Side-chain swaps in a minibinder against a DUF1349 domain-containing protein

Target, a DUF1349 domain-containing protein from Lewinellaceae: MKIRSSSARGNFKIMNGNWEVVELQFEKWYSHKAVARYRGQQIEICPKGFWSNRFEIIKNGKQIGFIKFEWKGGMVLQLEDADGQMHRYVMKPKGVLKFRFELTNEAGELLLALRADGKWYNPGMSYAIERTEQELPFDEAEFLLYCGFTARVQMQQMAA

Starting binder: DEEEEIRALVREVKRRMRRAIKRSKDGELKAALREALRLLEKRGGDFDDETLFALRELRYMMRNSPSFSSEEMKEVLRKLIELMRR

This is the structural model for those sequences.
């Protein structure tokens, strides 16, 4: 799968080959409030306040996790799986010439990388997805929505 | 002495920001935003995660010359006043 930028506002699509699976749409580029509809479900990513460093992930009106900026630790993604178990991930920027965002679990094991697929001055970048063999307890397209959001916020912070 | 001068500067900038919010004029709101950004940049080394996030958001906003409503500018100013608790 691939993350493809679809607007200057920062909207992006999760692609499977040439097929759009789902799109995340932002209300305003500076507010970071975003929505998607996927498999009949409403997904919202809402900041906890204007310019808050914490964002609630809400699925059909229920908070299932959050995304949080931690200056020294990178961006944190925490999600509840279908069994009610919480999973914590960290996204950090890596590389200079082959720039990418790397997502790791609490044990520090690499799960996936988002390799930048466009010009780095554009906050609405596209990403190629490099997966490891690690299993994830989440729908892949849904998980990539959260990863794409996390990367976008982190890229905007780095570009600031 | 130096610490006291900084606190006085912070109080003066916060006063200007509150006045801009009350008067609700775009030019004054933008001027207050610029004053706040300059002050936060001078104090940058000791920001917590929330303040650093907001400072970088403000800097990004100012670079991209967005057309903010006066209500949006007031919200930004209120957040910055909260961050400048000293």

All structures and changes in binding described here were computed from modelled interfaces, and none was measured.

1. The first mutant carried E57Y, in the binder's third helix. The starting design had no dependable placement on the target, so the glutamate had no assignable partners. The mutant was predicted to engage the target less strongly than the starting design did. Its placement was also unresolved, leaving no contacts to explain the decline.

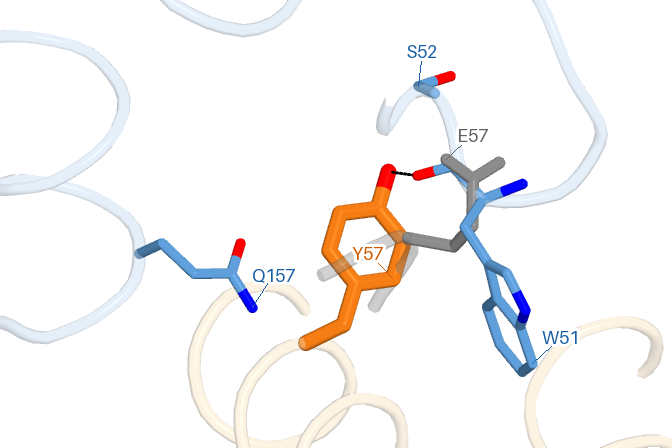
E57Y near target W51, S52 and Q157, with the old binder laid onto the new pose, the old side chain gray, the new one orange and target residues blue. Only one of the repeated predictions is pictured each time, with dashes for its possible hydrogen bonds; the discussion ignores those that don't recur across predictions.

2. E75W replaced a glutamate in the binder's fourth helix, likewise without known partners. The computed verdict was that binding worsened. The large aromatic side chain brought no settled docking, and the starting design was kept.

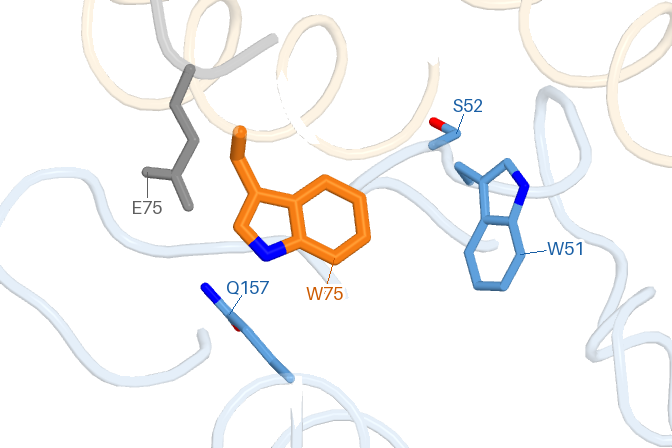
E75W near target W51, S52 and Q157, with the old binder laid onto the new pose.

3. E57K returned to the unplaced glutamate of the third helix and reversed its charge. The swap seemed to enhance predicted affinity greatly, and this mutant became the best design so far. The binder now docked in a defined way, with K57 lying against target H32, F50 and W51 and hydrogen bonding to the backbone of F50. Lysine probably suited the site because its flexible hydrocarbon stem can follow aromatic rings while its amine reaches a backbone carbonyl, a combination that neither glutamate nor tyrosine offers.

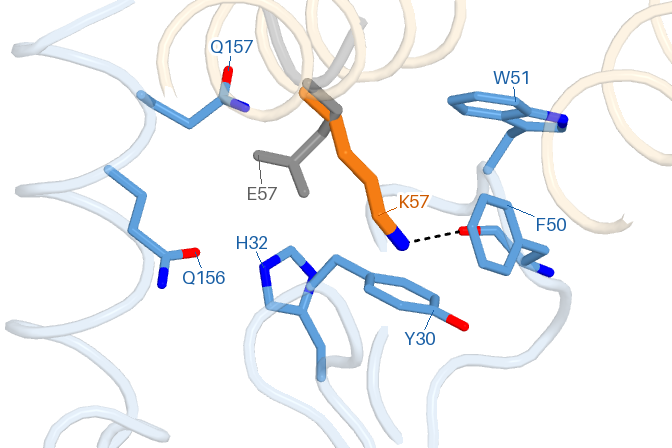
E57K with target Y30, H32, F50, W51, Q156 and Q157.

4. F68I+V76G+K79E altered the binder's last loop and fourth helix. F68 had rested on target W29 and Y30, V76 on W51, and K79 on F50 and W51, with a backbone hydrogen bond to the latter. The swaps produced weaker predicted binding. I68 touched only Y30, G76 hydrogen bonded through its backbone to W51, and E79 kept only its packing with W51. Binder L83 left W51 and D49 lost a hydrogen bond to target W71, while binder E72 gained a salt bridge to target K28. Thinner coverage of the aromatic residues may have been the cost, although no single swap could be blamed.

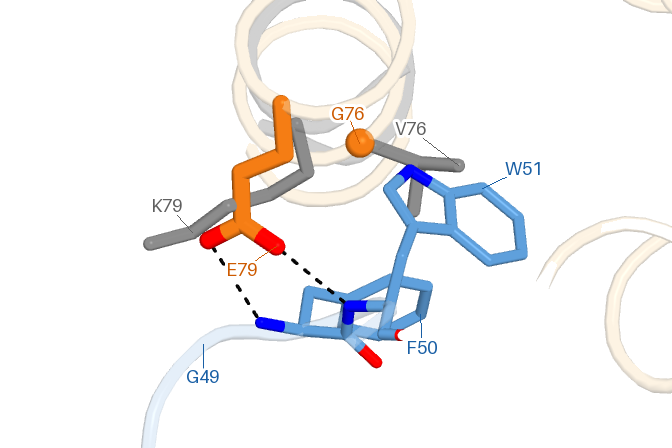
K79E and V76G near target G49, F50 and W51, with the old binder laid onto the new pose.

5. In M61Q+N64H+L80P, the binder's M61 had spanned target W29, Y30, F50 and W51, the loop residue N64 had touched W29, and L80 had met W51. The mutant was judged likely to bind far less avidly than the best design so far. It could no longer be placed reliably. A polar amide among four aromatic rings and a proline within the fourth helix were both plausible causes, but their effects were not separated.

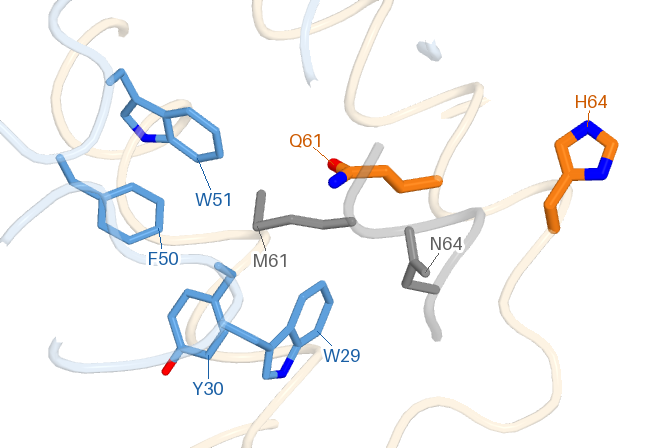
M61Q and N64H near target W29, Y30, F50 and W51, with the mutant laid onto the earlier design's pose.

6. R56Q changed a third-helix arginine of the binder that had lain against target W71, Q157 and A160. This mutant was predicted to engage the target much less strongly than the best design so far did, and its docking became uncertain. The lone swap showed that the position mattered. Arginine's length and flat, charged tip probably make it a better partner for a tryptophan ring than a shorter, neutral glutamine.

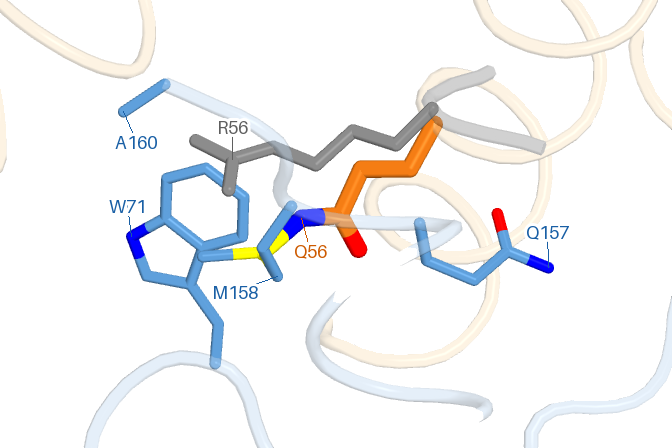
R56Q with target W71, Q157, M158 and A160.

7. L52M+F53Y+F68L made three conservative swaps in the binder. L52 had touched target W71, and F68 had touched W29 and Y30. F53 had sat among target S52, N53, F55, F69, V153 and Q157, its backbone hydrogen bonded to Q157. In the model, binding worsened. M52 and L68 kept the same partners, whereas Y53 lost V153, reached W51 and hydrogen bonded to H32. The hydroxyl may have drawn the ring away from the hydrophobic part of its pocket, though the other swaps could have contributed.

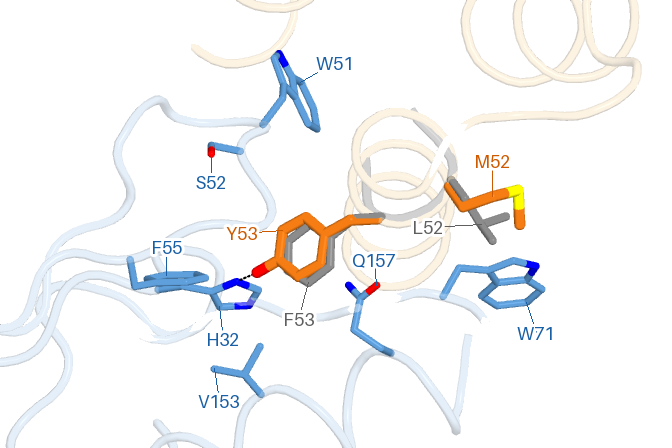
F53Y and L52M with target H32, W51, S52, F55, W71, V153 and Q157.

8. F68I was next made alone, removing the binder's loop phenylalanine from target W29 and Y30. It seemed to leave predicted affinity essentially intact, and the swap was not kept. I68 found no persistent partner, and binder M61 lost touch with target W51. An aromatic ring at position 68 therefore appeared dispensable.

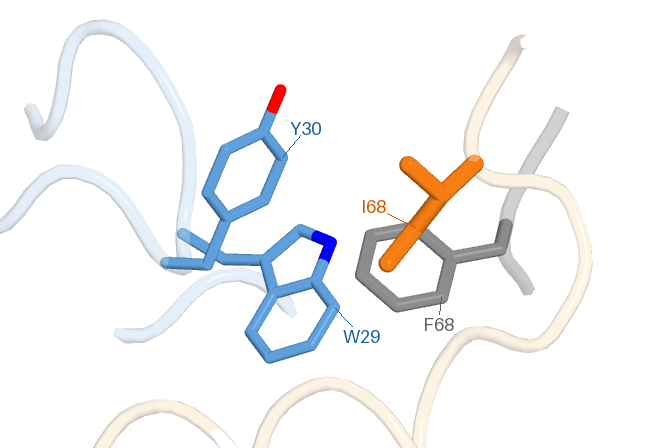
F68I with target W29 and Y30.

9. D49T+L52V+R56N changed three third-helix binder residues that all met target W71. D49 had also touched target E70 and hydrogen bonded to the W71 backbone, and R56 had reached Q157 and A160. The result was far weaker predicted binding, with no well-defined complex. Shortening two side chains may have left W71 poorly covered, and all three replacements are less inclined to form helices. Losing R56 might have been enough, given the sixth mutant.

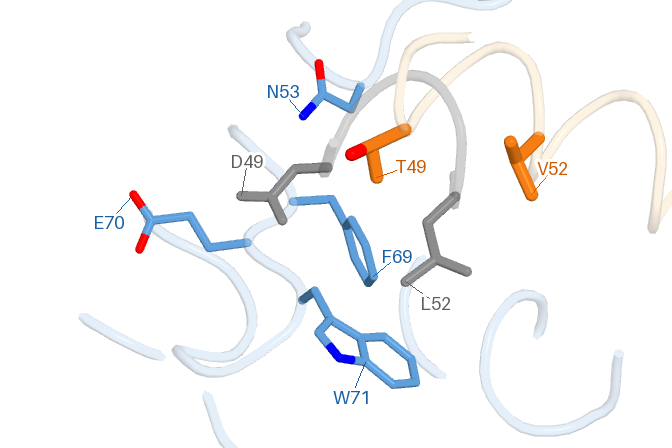
D49T and L52V near target N53, F69, E70 and W71, with the mutant laid onto the earlier design's pose.

10. In E50Y+Y60F+L83M, binder E50 had contacted target S52, Y60 had contacted W29 and Q156, and L83 had contacted W51. The mutant was expected to bind less avidly than the best design so far. All three replacements retained those partners, Y50 added W51, and binder E2 reached target W71 and formed a salt bridge with K72. However, binder D49 lost target E70 and its hydrogen bond to W71, and R56 lost A160. These mixed changes did not clearly explain the decline.

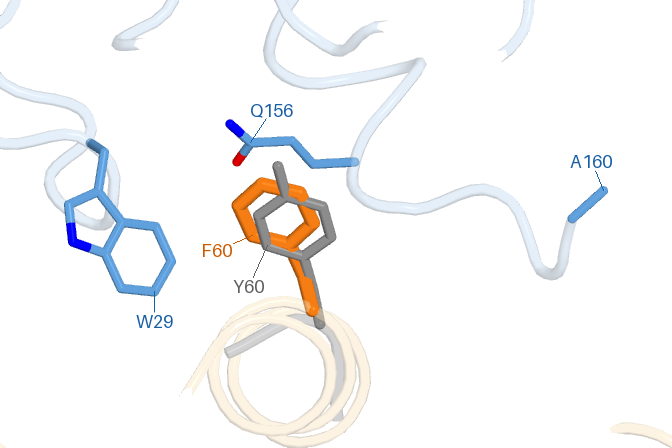
Y60F with target W29, Q156 and A160.

11. D49E+L52F+R59L replaced the binder's D49 and L52, both neighbours of target W71, and R59, which had lain against target A160. The mutant was predicted to engage the target far less strongly than the best design so far did. No trustworthy docking remained. Larger side chains may have crowded W71, or leucine may have been a poor substitute for arginine near the target's chain end.

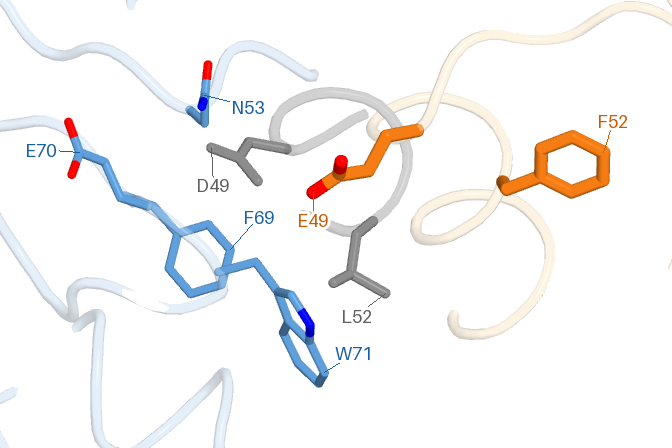
D49E and L52F near target N53, F69, E70 and W71, with the mutant laid onto the earlier design's pose.

12. F68I+S69P+V76G revisited the binder's last loop and fourth helix. F68 had covered target W29 and Y30, S69 had no lasting contact, and V76 had leaned on W51. Computed binding improved greatly, and all three swaps were carried forward with K57 as the best design so far. I68 now met both W29 and Y30, P69 grazed Y30, and the G76 backbone hydrogen bonded to W51. Binder E2 gained target W71 and a salt bridge to K72, while D49 and R63 each lost a hydrogen bond. Proline may have stiffened the loop so that isoleucine sat better. The other two swaps had accompanied K79E in the unfavorable fourth mutant, so the gain apparently depended on the combination.

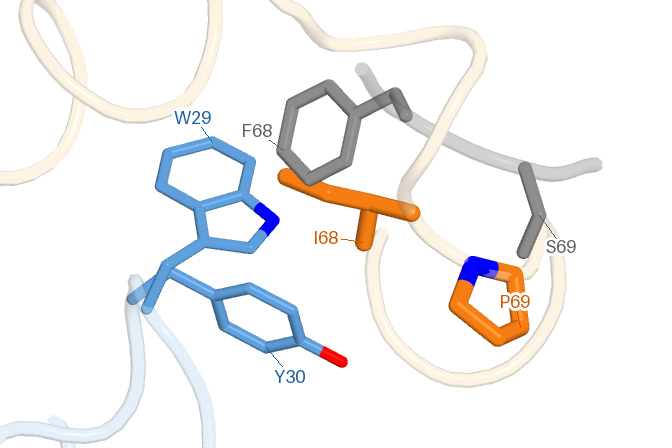
F68I and S69P with target W29 and Y30.

13. In R56Q+S70V+K79E, binder R56 had touched target W71 and Q157, S70 in the fourth helix had no regular partner, and K79 only brushed W51. The swaps seemed to diminish predicted affinity sharply, and the binder's placement became doubtful. This agreed with the earlier cost of R56Q, although valine near the start of a helix and the charge reversal may have added to it.

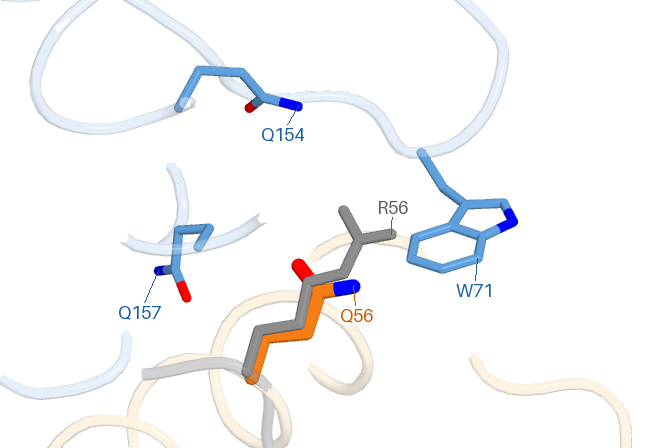
R56Q with target W71, Q154 and Q157.

14. R56Q+M61I+K79E repeated two of those swaps and changed binder M61, then nestled against target Y30, F50 and W51. It produced weaker predicted binding, but the complex stayed defined. Q56 still met target W71 and Q157, I61 kept the methionine's three partners, and E79 skimmed F50 and W51. Glutamine could thus occupy the arginine's site. The contacts did not account for the decline, which may have reflected poorer packing or the loss of two positive charges.

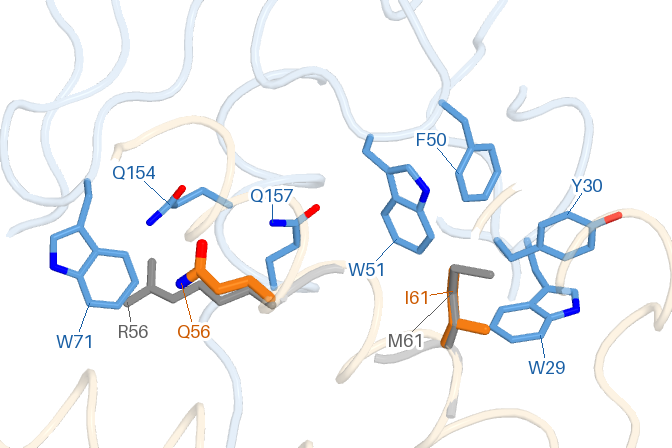
M61I and R56Q with target W29, Y30, F50, W51, W71, Q154 and Q157.

15. G45V+M61I+S67G paired the same methionine swap with two in the binder's loops, where G45 had no sustained target contact and S67 lightly touched target W29. The mutant was judged likely to bind much less avidly than the best design so far. Neither V45 nor G67 held the target, and I61 exchanged W51 for W29. Binder E2 lost target W71 and K72, and new hydrogen bonds from binder D49, R59 and R63 to the target backbone did not compensate. Removing a glycine from one loop and adding one to another may have disturbed the arrangement of the helices.

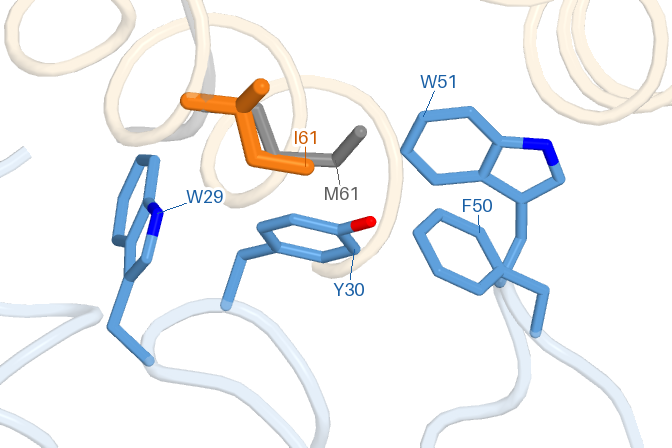
M61I with target W29, Y30, F50 and W51.

16. A31R lengthened a residue of the binder's second helix that had no consistent contact with the target. The mutant was predicted to engage the target less strongly than the best design so far did. R31 also stayed clear of the target, while binder R63 gained a hydrogen bond to the backbone of target A159 and binder E72 lay against Y30. These contacts did not explain the loss, which may have arisen within the binder's own fold.

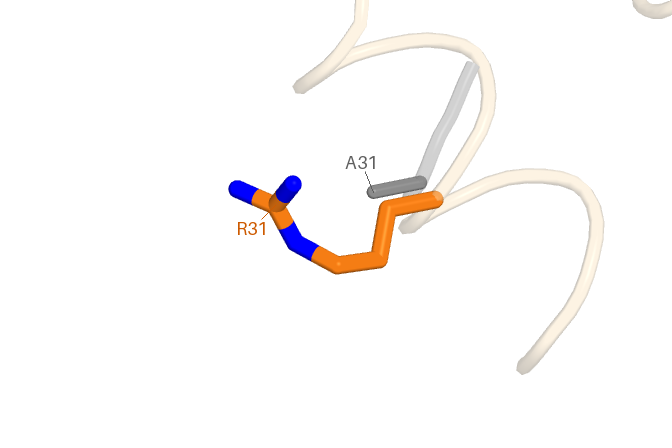
A31R, with no target residue close enough to be drawn.

The best design overall was the twelfth mutant, E57K+F68I+S69P+V76G, which had a well-defined modelled interface and was predicted to bind far better than the starting design.

Final binder: DEEEEIRALVREVKRRMRRAIKRSKDGELKAALREALRLLEKRGGDFDDETLFALRKLRYMMRNSPSIPSEEMKEGLRKLIELMRR

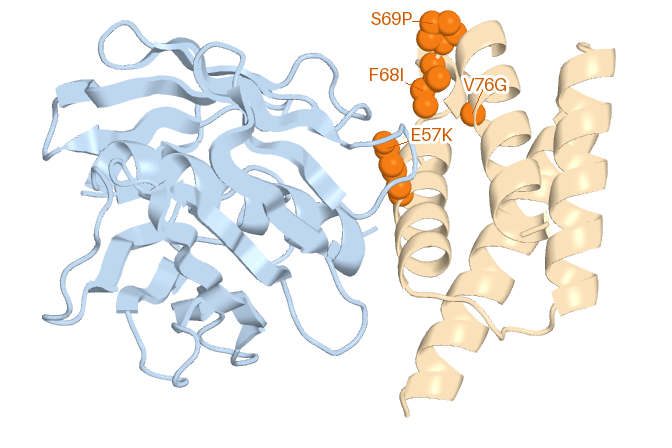
The final complex, with the target pale blue, the binder pale orange and side chains that differ from the start shown as orange spheres.

The predictions favored a binder whose third helix lay across the target's exposed aromatic residues. The clearest preferences, each supported by a single swap, were lysine at binder position 57, beside target H32, F50 and W51, and arginine at 56, against target W71 and Q157. The favored design also placed phenylalanine at 53 in the pocket lined by target F55, F69 and V153, flexible methionine at 61 against Y30, F50 and W51, and tyrosine at 60 against W29 and Q156, although these positions were only varied in combination.

Around this core, binder I6, L9 and L52 gave target W71 aliphatic cover, as A54, L58 and L80 did for W51. Binder E2 and E72 supplied acidic partners for target K72 and K28, respectively. Isoleucine at 68, proline at 69 and glycine at 76 were favored as a set.

The predictions argued against glutamate or tyrosine at binder position 57, shorter neutral residues at 56 and arginine at 31. Less directly, they discouraged resizing the residues at 49 and 52, replacing M61 or G45, placing glutamate at 79 and introducing proline at 80. Added contacts alone were a poor guide, since several mutants gained hydrogen bonds or salt bridges and were still predicted to bind more weakly.